# Reshaping a minibinder for a Nocardia WXG100 protein

Our target is a WXG100 family type VII secretion target protein from Nocardia.

Here is its sequence: MVDRVEVDPDQLERASVVTQELSDSVQGVGDRLRSRLEGLEDESNGQPWGDDTFGSKFVNGEDNNGYGTSKPNLLDGVDGISGTFNSFAVGQRDAVNELRSMDEQF

And here is the minibinder we start from: DSDKEDIIVRIILSIWYEAIIEILEIADKLGKIIKEFKKMFSDDKHKELKKKLDELKKEFEEKPDKFKEINDNLVENYKKLEE

All the structures and effects we discuss are predicted by computation, and none has been measured in an experiment.

## 1. Position 67

We begin in the binder's second helix, with F to M at position 67. In the starting sequence, our first parent, this phenylalanine rests against the target's L74, V78 and I81.

Predicted affinity stays about the same. Methionine reaches the same residues, and elsewhere the binder's I26 picks up the target's F85. This hydrophobic patch appears to accept a flexible nonpolar chain as readily as a ring. Without an improvement, we keep the parent.

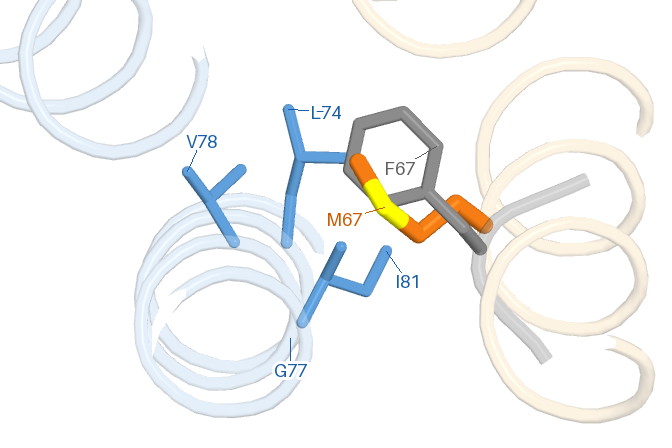
F to M at binder position 67, with the old side chain in gray, the new one in orange, and target residues L74, G77, V78 and I81 in blue. Here and below, any dashes link polar atoms that lie close in one sampled model; the description keeps to bonds found in a majority of the models.

## 2. Position 36

Now take E to N at position 36, in the binder's first helix. This glutamate has no lasting contact with the target.

The modelled interaction is essentially unchanged. Asparagine finds no partner either, although the binder's M40 loses touch with the target's Q11. The charge here seems to matter little, and the parent stays.

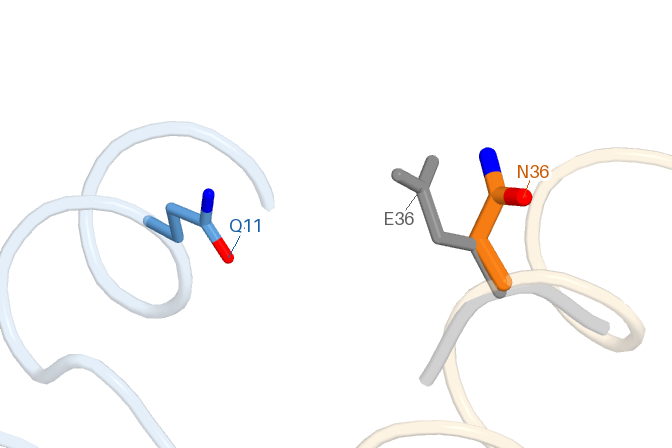
E to N at binder position 36, shown with the target's Q11.

## 3. Position 16

Next comes W to I at position 16, also in the first helix. The tryptophan spreads across the target's L37, Y67, S70, K71 and L74. What happens when we put in a smaller, branched side chain?

Predicted affinity increases greatly. Isoleucine touches just Y67 and L74 of that group. Elsewhere, the binder's I26 meets the target's F85 and the binder's N73 meets the target's N65, while some contacts disappear, including a hydrogen bond from binder N77 to the backbone of target N65.

One plausible reading is that the bulky indole ring holds the helices apart and isoleucine lets them settle. Notice that a side chain can touch many neighbours without being the best fit. This design becomes the parent.

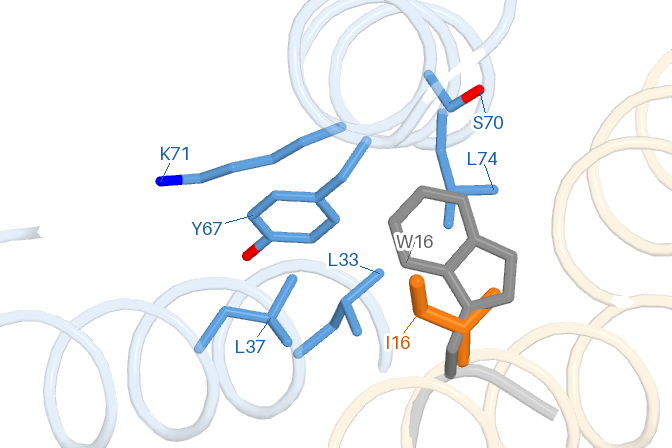
W to I at binder position 16, among target residues L33, L37, Y67, S70, K71 and L74.

## 4. Position 15

Next door we have I to L at position 15, where the parent's isoleucine lies along the target's R36.

The substitution is predicted to be tolerated, with no real gain. Leucine still meets R36, presumably because either isomer can cover the nonpolar stem of an arginine. Farther away, the binder's L30 and F41 lose the target's L22 and V7, respectively. We keep isoleucine.

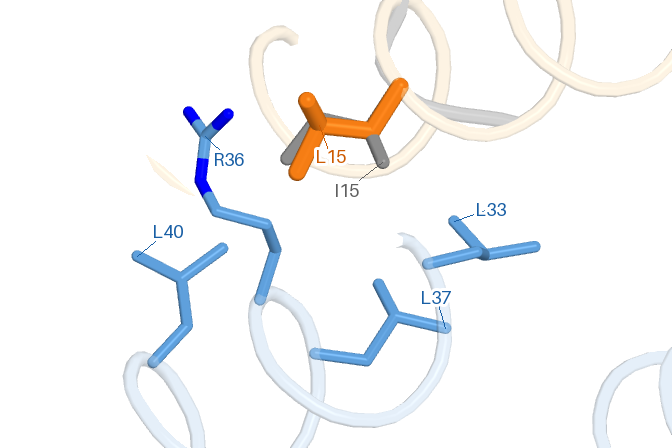
I to L at binder position 15, beside target residues L33, R36, L37 and L40.

## 5. Positions 11, 30 and 67

This design combines I to V at position 11, L to Y at position 30, and F to M at position 67. In the parent, I11 only grazes the target's L40. L30 sits against target L22, F85 and F88, and F67 covers target L74, G77, V78 and I81.

Together they leave predicted affinity about where it was. Valine remains at the fringe of L40, tyrosine keeps L22 and F85, and methionine keeps L74 and V78. Contacts elsewhere shift both ways: binder F60 gains target I81, for example, while binder I20 loses target L74. Gains and losses may cancel, but we cannot separate them. None of these substitutions goes forward.

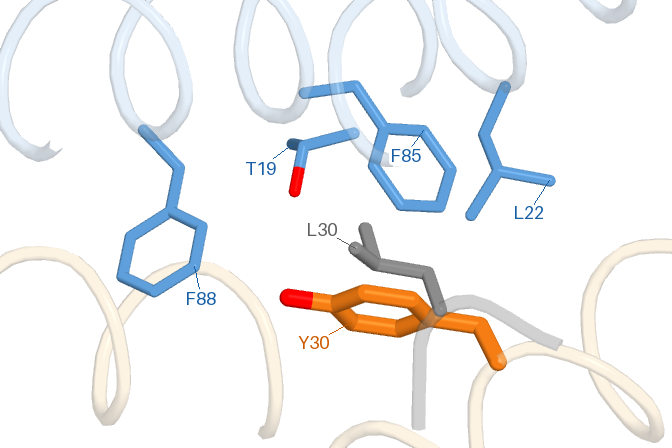
L to Y at binder position 30, with target residues T19, L22, F85 and F88.

## 6. Position 63

In the second helix, consider K to Q at position 63. The parent's lysine leans on the target's I81.

The modelled interaction gets neither stronger nor weaker. Glutamine leans on I81 too, which suggests that the contact relies on the side chain's carbon atoms and has little need of a positive charge. The parent is retained.

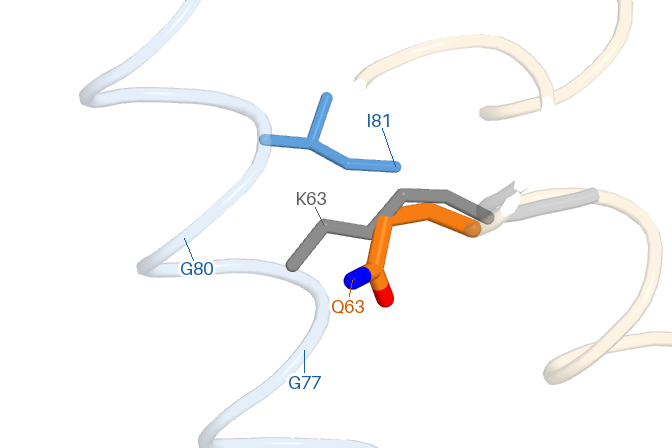
K to Q at binder position 63, near target residues G77, G80 and I81.

## 7. Position 81

Near the binder's C terminus we have L to I at position 81. Leucine here nestles against the target's F54, K57 and F58.

Predicted affinity holds steady. Isoleucine keeps all those partners, and the binder's Y78 now also touches target F54. This largely aromatic surface seems indifferent to where the hydrophobic side chain branches. We stay with leucine.

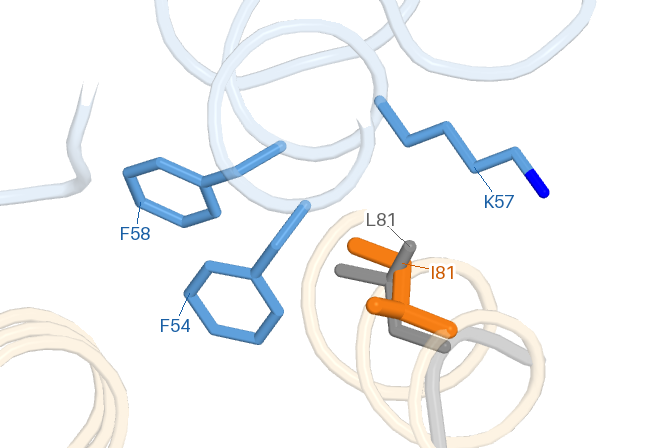
L to I at binder position 81, with target residues F54, K57 and F58.

## 8. Position 5

At the other end of the sequence is E to Q at position 5. The glutamate touches the target's W49, G50 and F54, and it sits close to another negative charge, the target's D52.

This substitution is predicted to be neutral. Glutamine removes the like-charge pairing and forms hydrogen bonds to D52 and the backbone of W49, while still resting on W49 and F54. Elsewhere, binder E59 loses target T84 and binder L74 loses target Y67. The local chemistry looks attractive, but perhaps those losses offset it, or the new bonds merely replace bonds to water. Glutamate stays.

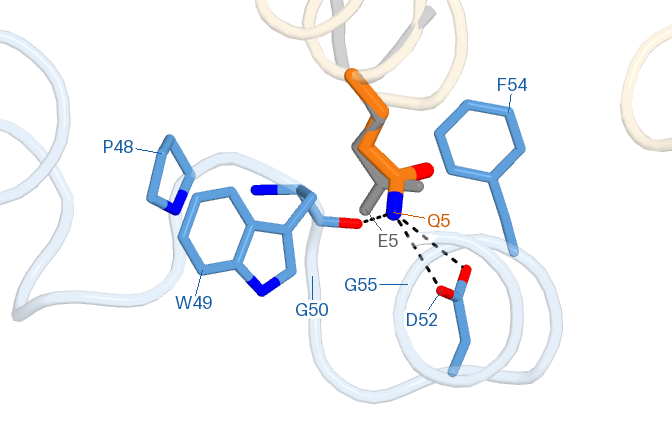
E to Q at binder position 5, with target residues P48, W49, G50, D52, F54 and G55.

## 9. Positions 9, 80 and 81

Here we combine V to A at position 9, K to R at position 80, and L to H at position 81. The parent's V9 touches target F54 and F58, its K80 forms a salt bridge with target E62, and its L81 touches target F54, K57 and F58.

The modelled interaction gets weaker. Alanine still reaches both phenylalanines. Arginine keeps the salt bridge but comes near the positively charged target K57, and histidine retains only F54. Thinner hydrophobic cover and charge repulsion could both contribute, though we cannot blame any one substitution. We return to the parent.

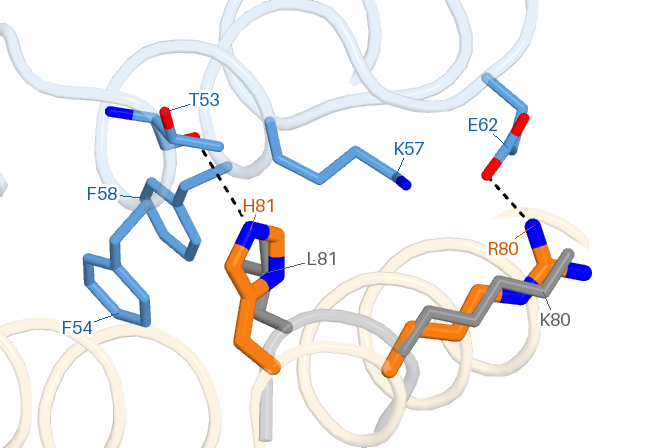
L to H at binder position 81 and K to R at position 80, with target residues T53, F54, K57, F58 and E62.

## 10. Position 45

In the loop between the binder's helices, K to E at position 45 reverses a charge. The lysine has no consistent partner on the target.

We see no appreciable change in predicted affinity. Glutamate does form a salt bridge with the target's R4, but an ion pair between two loops, probably exposed to water, may be worth little. The substitution is left behind.

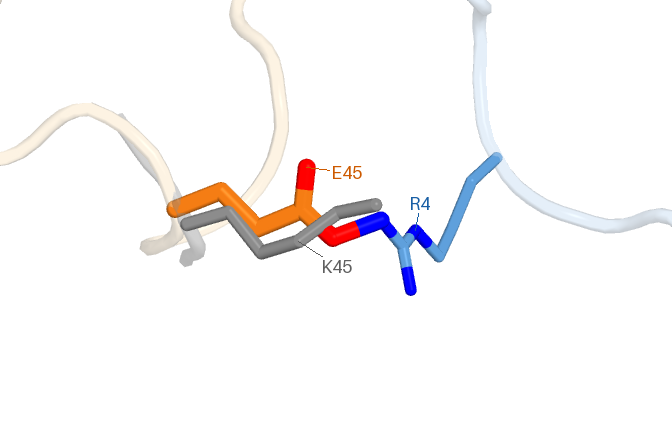
K to E at binder position 45, shown with the target's R4.

## 11. Position 37

Back in the first helix, we have F to L at position 37. The ring contacts the target's L12, F88 and Q92.

Leucine is predicted to be tolerated, without an advantage. Of those partners it holds only F88, while binder M40 regains target Q11 and binder L74 loses target Y67. The full reach of the ring is apparently dispensable. Still, the parent keeps its phenylalanine.

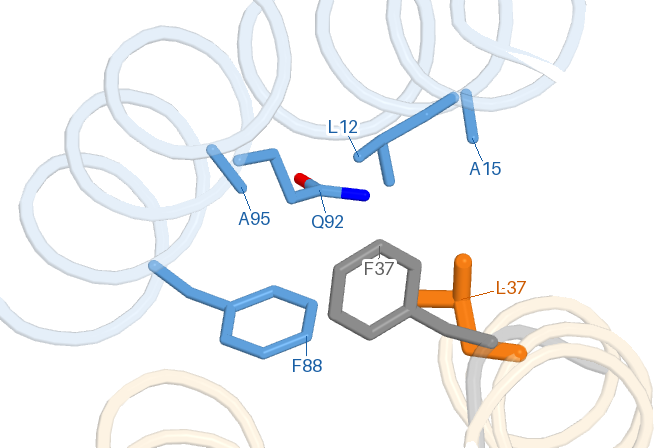
F to L at binder position 37, among target residues L12, A15, F88, Q92 and A95.

## 12. Positions 26, 30 and 60

This design brings together I to L at position 26, L to M at position 30, and F to L at position 60. All three parent residues touch the target's F85. I26 also meets target L22, S25 and V26, and L30 also meets target L22 and F88.

The modelled interaction gets stronger. Leucine at 26 keeps just S25 and V26, methionine at 30 keeps the old partners and adds target T19, and leucine at 60 stays on F85. Binder M40 also picks up target Q11.

These side chains may share the space around F85 more comfortably, but the credit belongs to the set, since none is tried alone. All three enter the new parent.

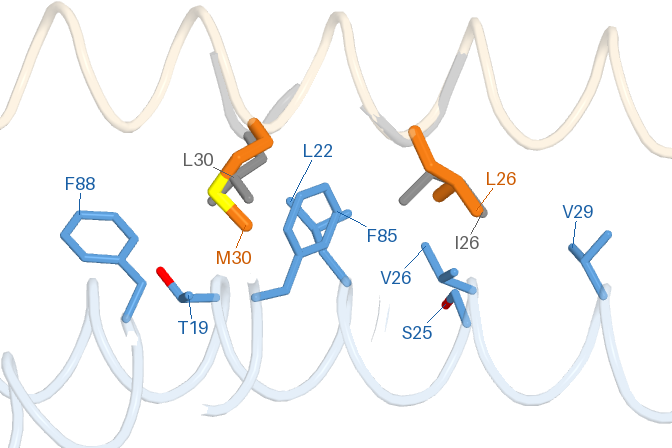
I to L at binder position 26 and L to M at position 30, with target residues T19, L22, S25, V26, V29, F85 and F88.

## 13. Position 15

We revisit an earlier site with I to V at position 15. The isoleucine still lies against the target's R36.

Predicted affinity hardly moves. Valine keeps that contact, and the binder's I11 and I12 both come to rest on the target's L40. With isoleucine, leucine and valine behaving alike, the exact shape seems unimportant here. The parent stands.

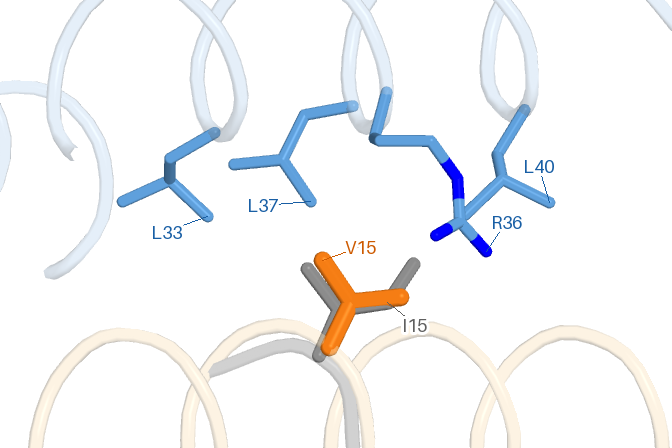
I to V at binder position 15, beside target residues L33, R36, L37 and L40.

## 14. Positions 9, 22 and 23

Now consider V to I at position 9, E to A at position 22, and I to V at position 23, all in the first helix. The parent's V9 sits on target F54 and F58. Its E22 touches target V29 and forms a salt bridge with target R32, and its I23 fits among target V26, V29 and V78.

The combination is predicted to be severely damaging. Isoleucine at 9 has no stable contact, alanine keeps V29 but loses the salt bridge, and valine at 23 only brushes target V29, V78 and I81. The binder's N terminus also rearranges: its E5 and I8 lose target W49 and P48, respectively, while its K4 engages target W49, D52 and F54.

This pattern suggests that the helix shifts on the target, although we cannot say which substitution is responsible. We discard the design.

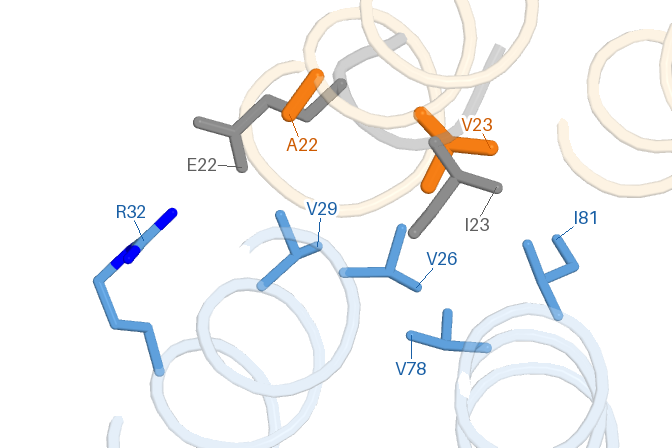
I to V at binder position 23 and E to A at position 22, with target residues V26, V29, R32, V78 and I81.

## 15. Position 34

Farther along that helix is I to V at position 34. The isoleucine touches the target's F88.

Here predicted affinity increases. Valine itself makes no persistent contact, and the binder's M30 also lets go of F88. However, binder L49 now reaches target F88 and Q92, and binder H46 reaches target A95. Trimming one carbon may make room for the loop and the start of the second helix to close in. We carry valine forward in the new parent.

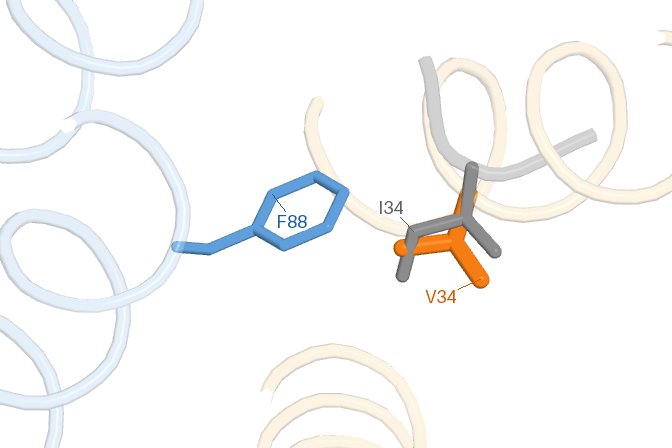
I to V at binder position 34, shown with the target's F88.

## 16. Position 63

K to Q at position 63 comes up again, now in the updated parent. As before, the lysine contacts the target's I81.

The substitution is once more predicted to be tolerated, and no more than that. Glutamine touches target G77 as well as I81, and binder E59 also reaches I81. Getting this outcome in two backgrounds supports the idea that the charge is optional. We keep lysine.

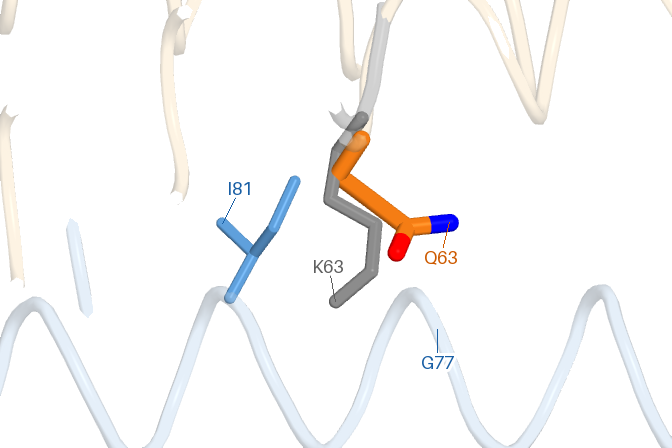
K to Q at binder position 63, next to target residues G77 and I81.

## 17. Position 40

Where the first helix meets the loop, we have M to A at position 40. In this parent, methionine makes only glancing contact with the target's R4, V5, V7 and Q11.

The modelled interaction remains about as strong. Alanine merely skims V7, so the long side chain was probably contributing little. The parent is unchanged.

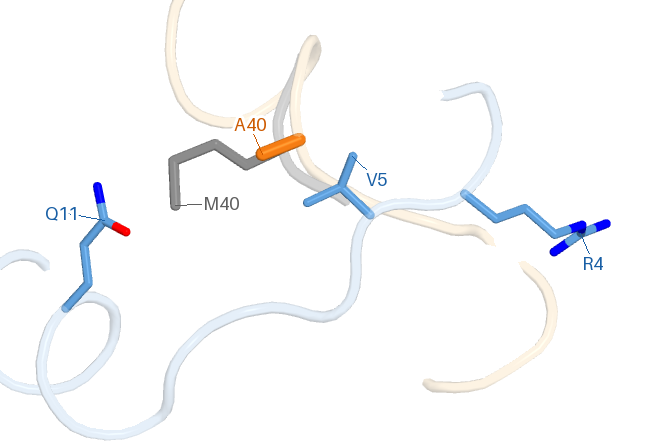
M to A at binder position 40, with target residues R4, V5 and Q11.

## 18. Position 49

Early in the second helix, take L to K at position 49. The leucine lies against the target's F88, G91 and Q92.

Predicted affinity decreases. Lysine gives up those partners and only brushes target E98. Binder H46 loses target A95, and binder K52 loses both target F88 and its hydrogen bond to the backbone of target S87, although binder M30 regains F88. A charged group is likely a poor match for this largely nonpolar patch, and it seems to unsettle its neighbours. Leucine stays.

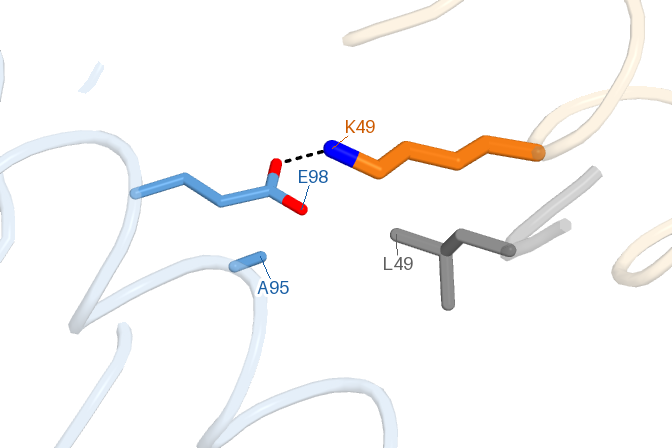
L to K at binder position 49, with the old binder overlaid on the new pose and target residues A95 and E98 drawn.

## What this target asks of a binder

The best design overall is design 15, whose predicted affinity is far higher than that of the starting binder. It carries W to I at position 16, I to L at position 26, L to M at position 30, I to V at position 34, and F to L at position 60.

Its sequence is: DSDKEDIIVRIILSIIYEAIIEILELADKMGKIVKEFKKMFSDDKHKELKKKLDELKKELEEKPDKFKEINDNLVENYKKLEE

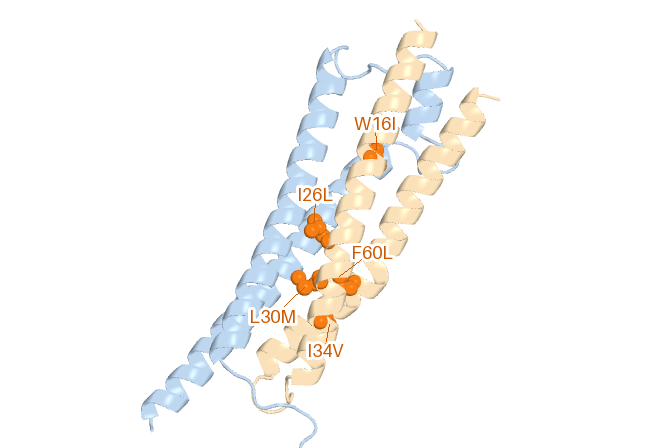
The whole final complex, with the target in pale blue, the binder in pale orange, and the side chains that differ from the start as orange spheres.

The predictions favor a long hydrophobic face built from both binder helices, with carefully sized side chains. The clearest case is position 16, where isoleucine against target Y67 and L74 does much better than tryptophan. Valine is likewise preferred to isoleucine at 34. Near target L22, V26 and F85, the binder's L26, M30 and L60 are favored as a group, and position 49 prefers leucine to lysine beside target F88.

The rest of that face includes binder V9, I12 and L81 around the target's aromatic W49, F54 and F58, binder I23 and F67 around target V78, and binder L53 and L56 on target F88. At the edges, binder E18, E22 and K80 form salt bridges with target R36, R32 and E62, respectively. Several of these positions are never varied alone, so their importance is inferred from the modelled structure. Positions 15, 37, 67 and 81 accept the nonpolar alternatives we saw, while new polar contacts at 5 and 45 bring no predicted gain.

What should we avoid? The predictions argue against tryptophan at 16 and lysine at 49. They also disfavor combinations that disturb the cover over target F54 and F58 while bringing like charges together, or while loosening position 23 and removing the salt bridge at 22. What they favor is a well-fitting nonpolar face, even when that means a smaller side chain with fewer contacts of its own.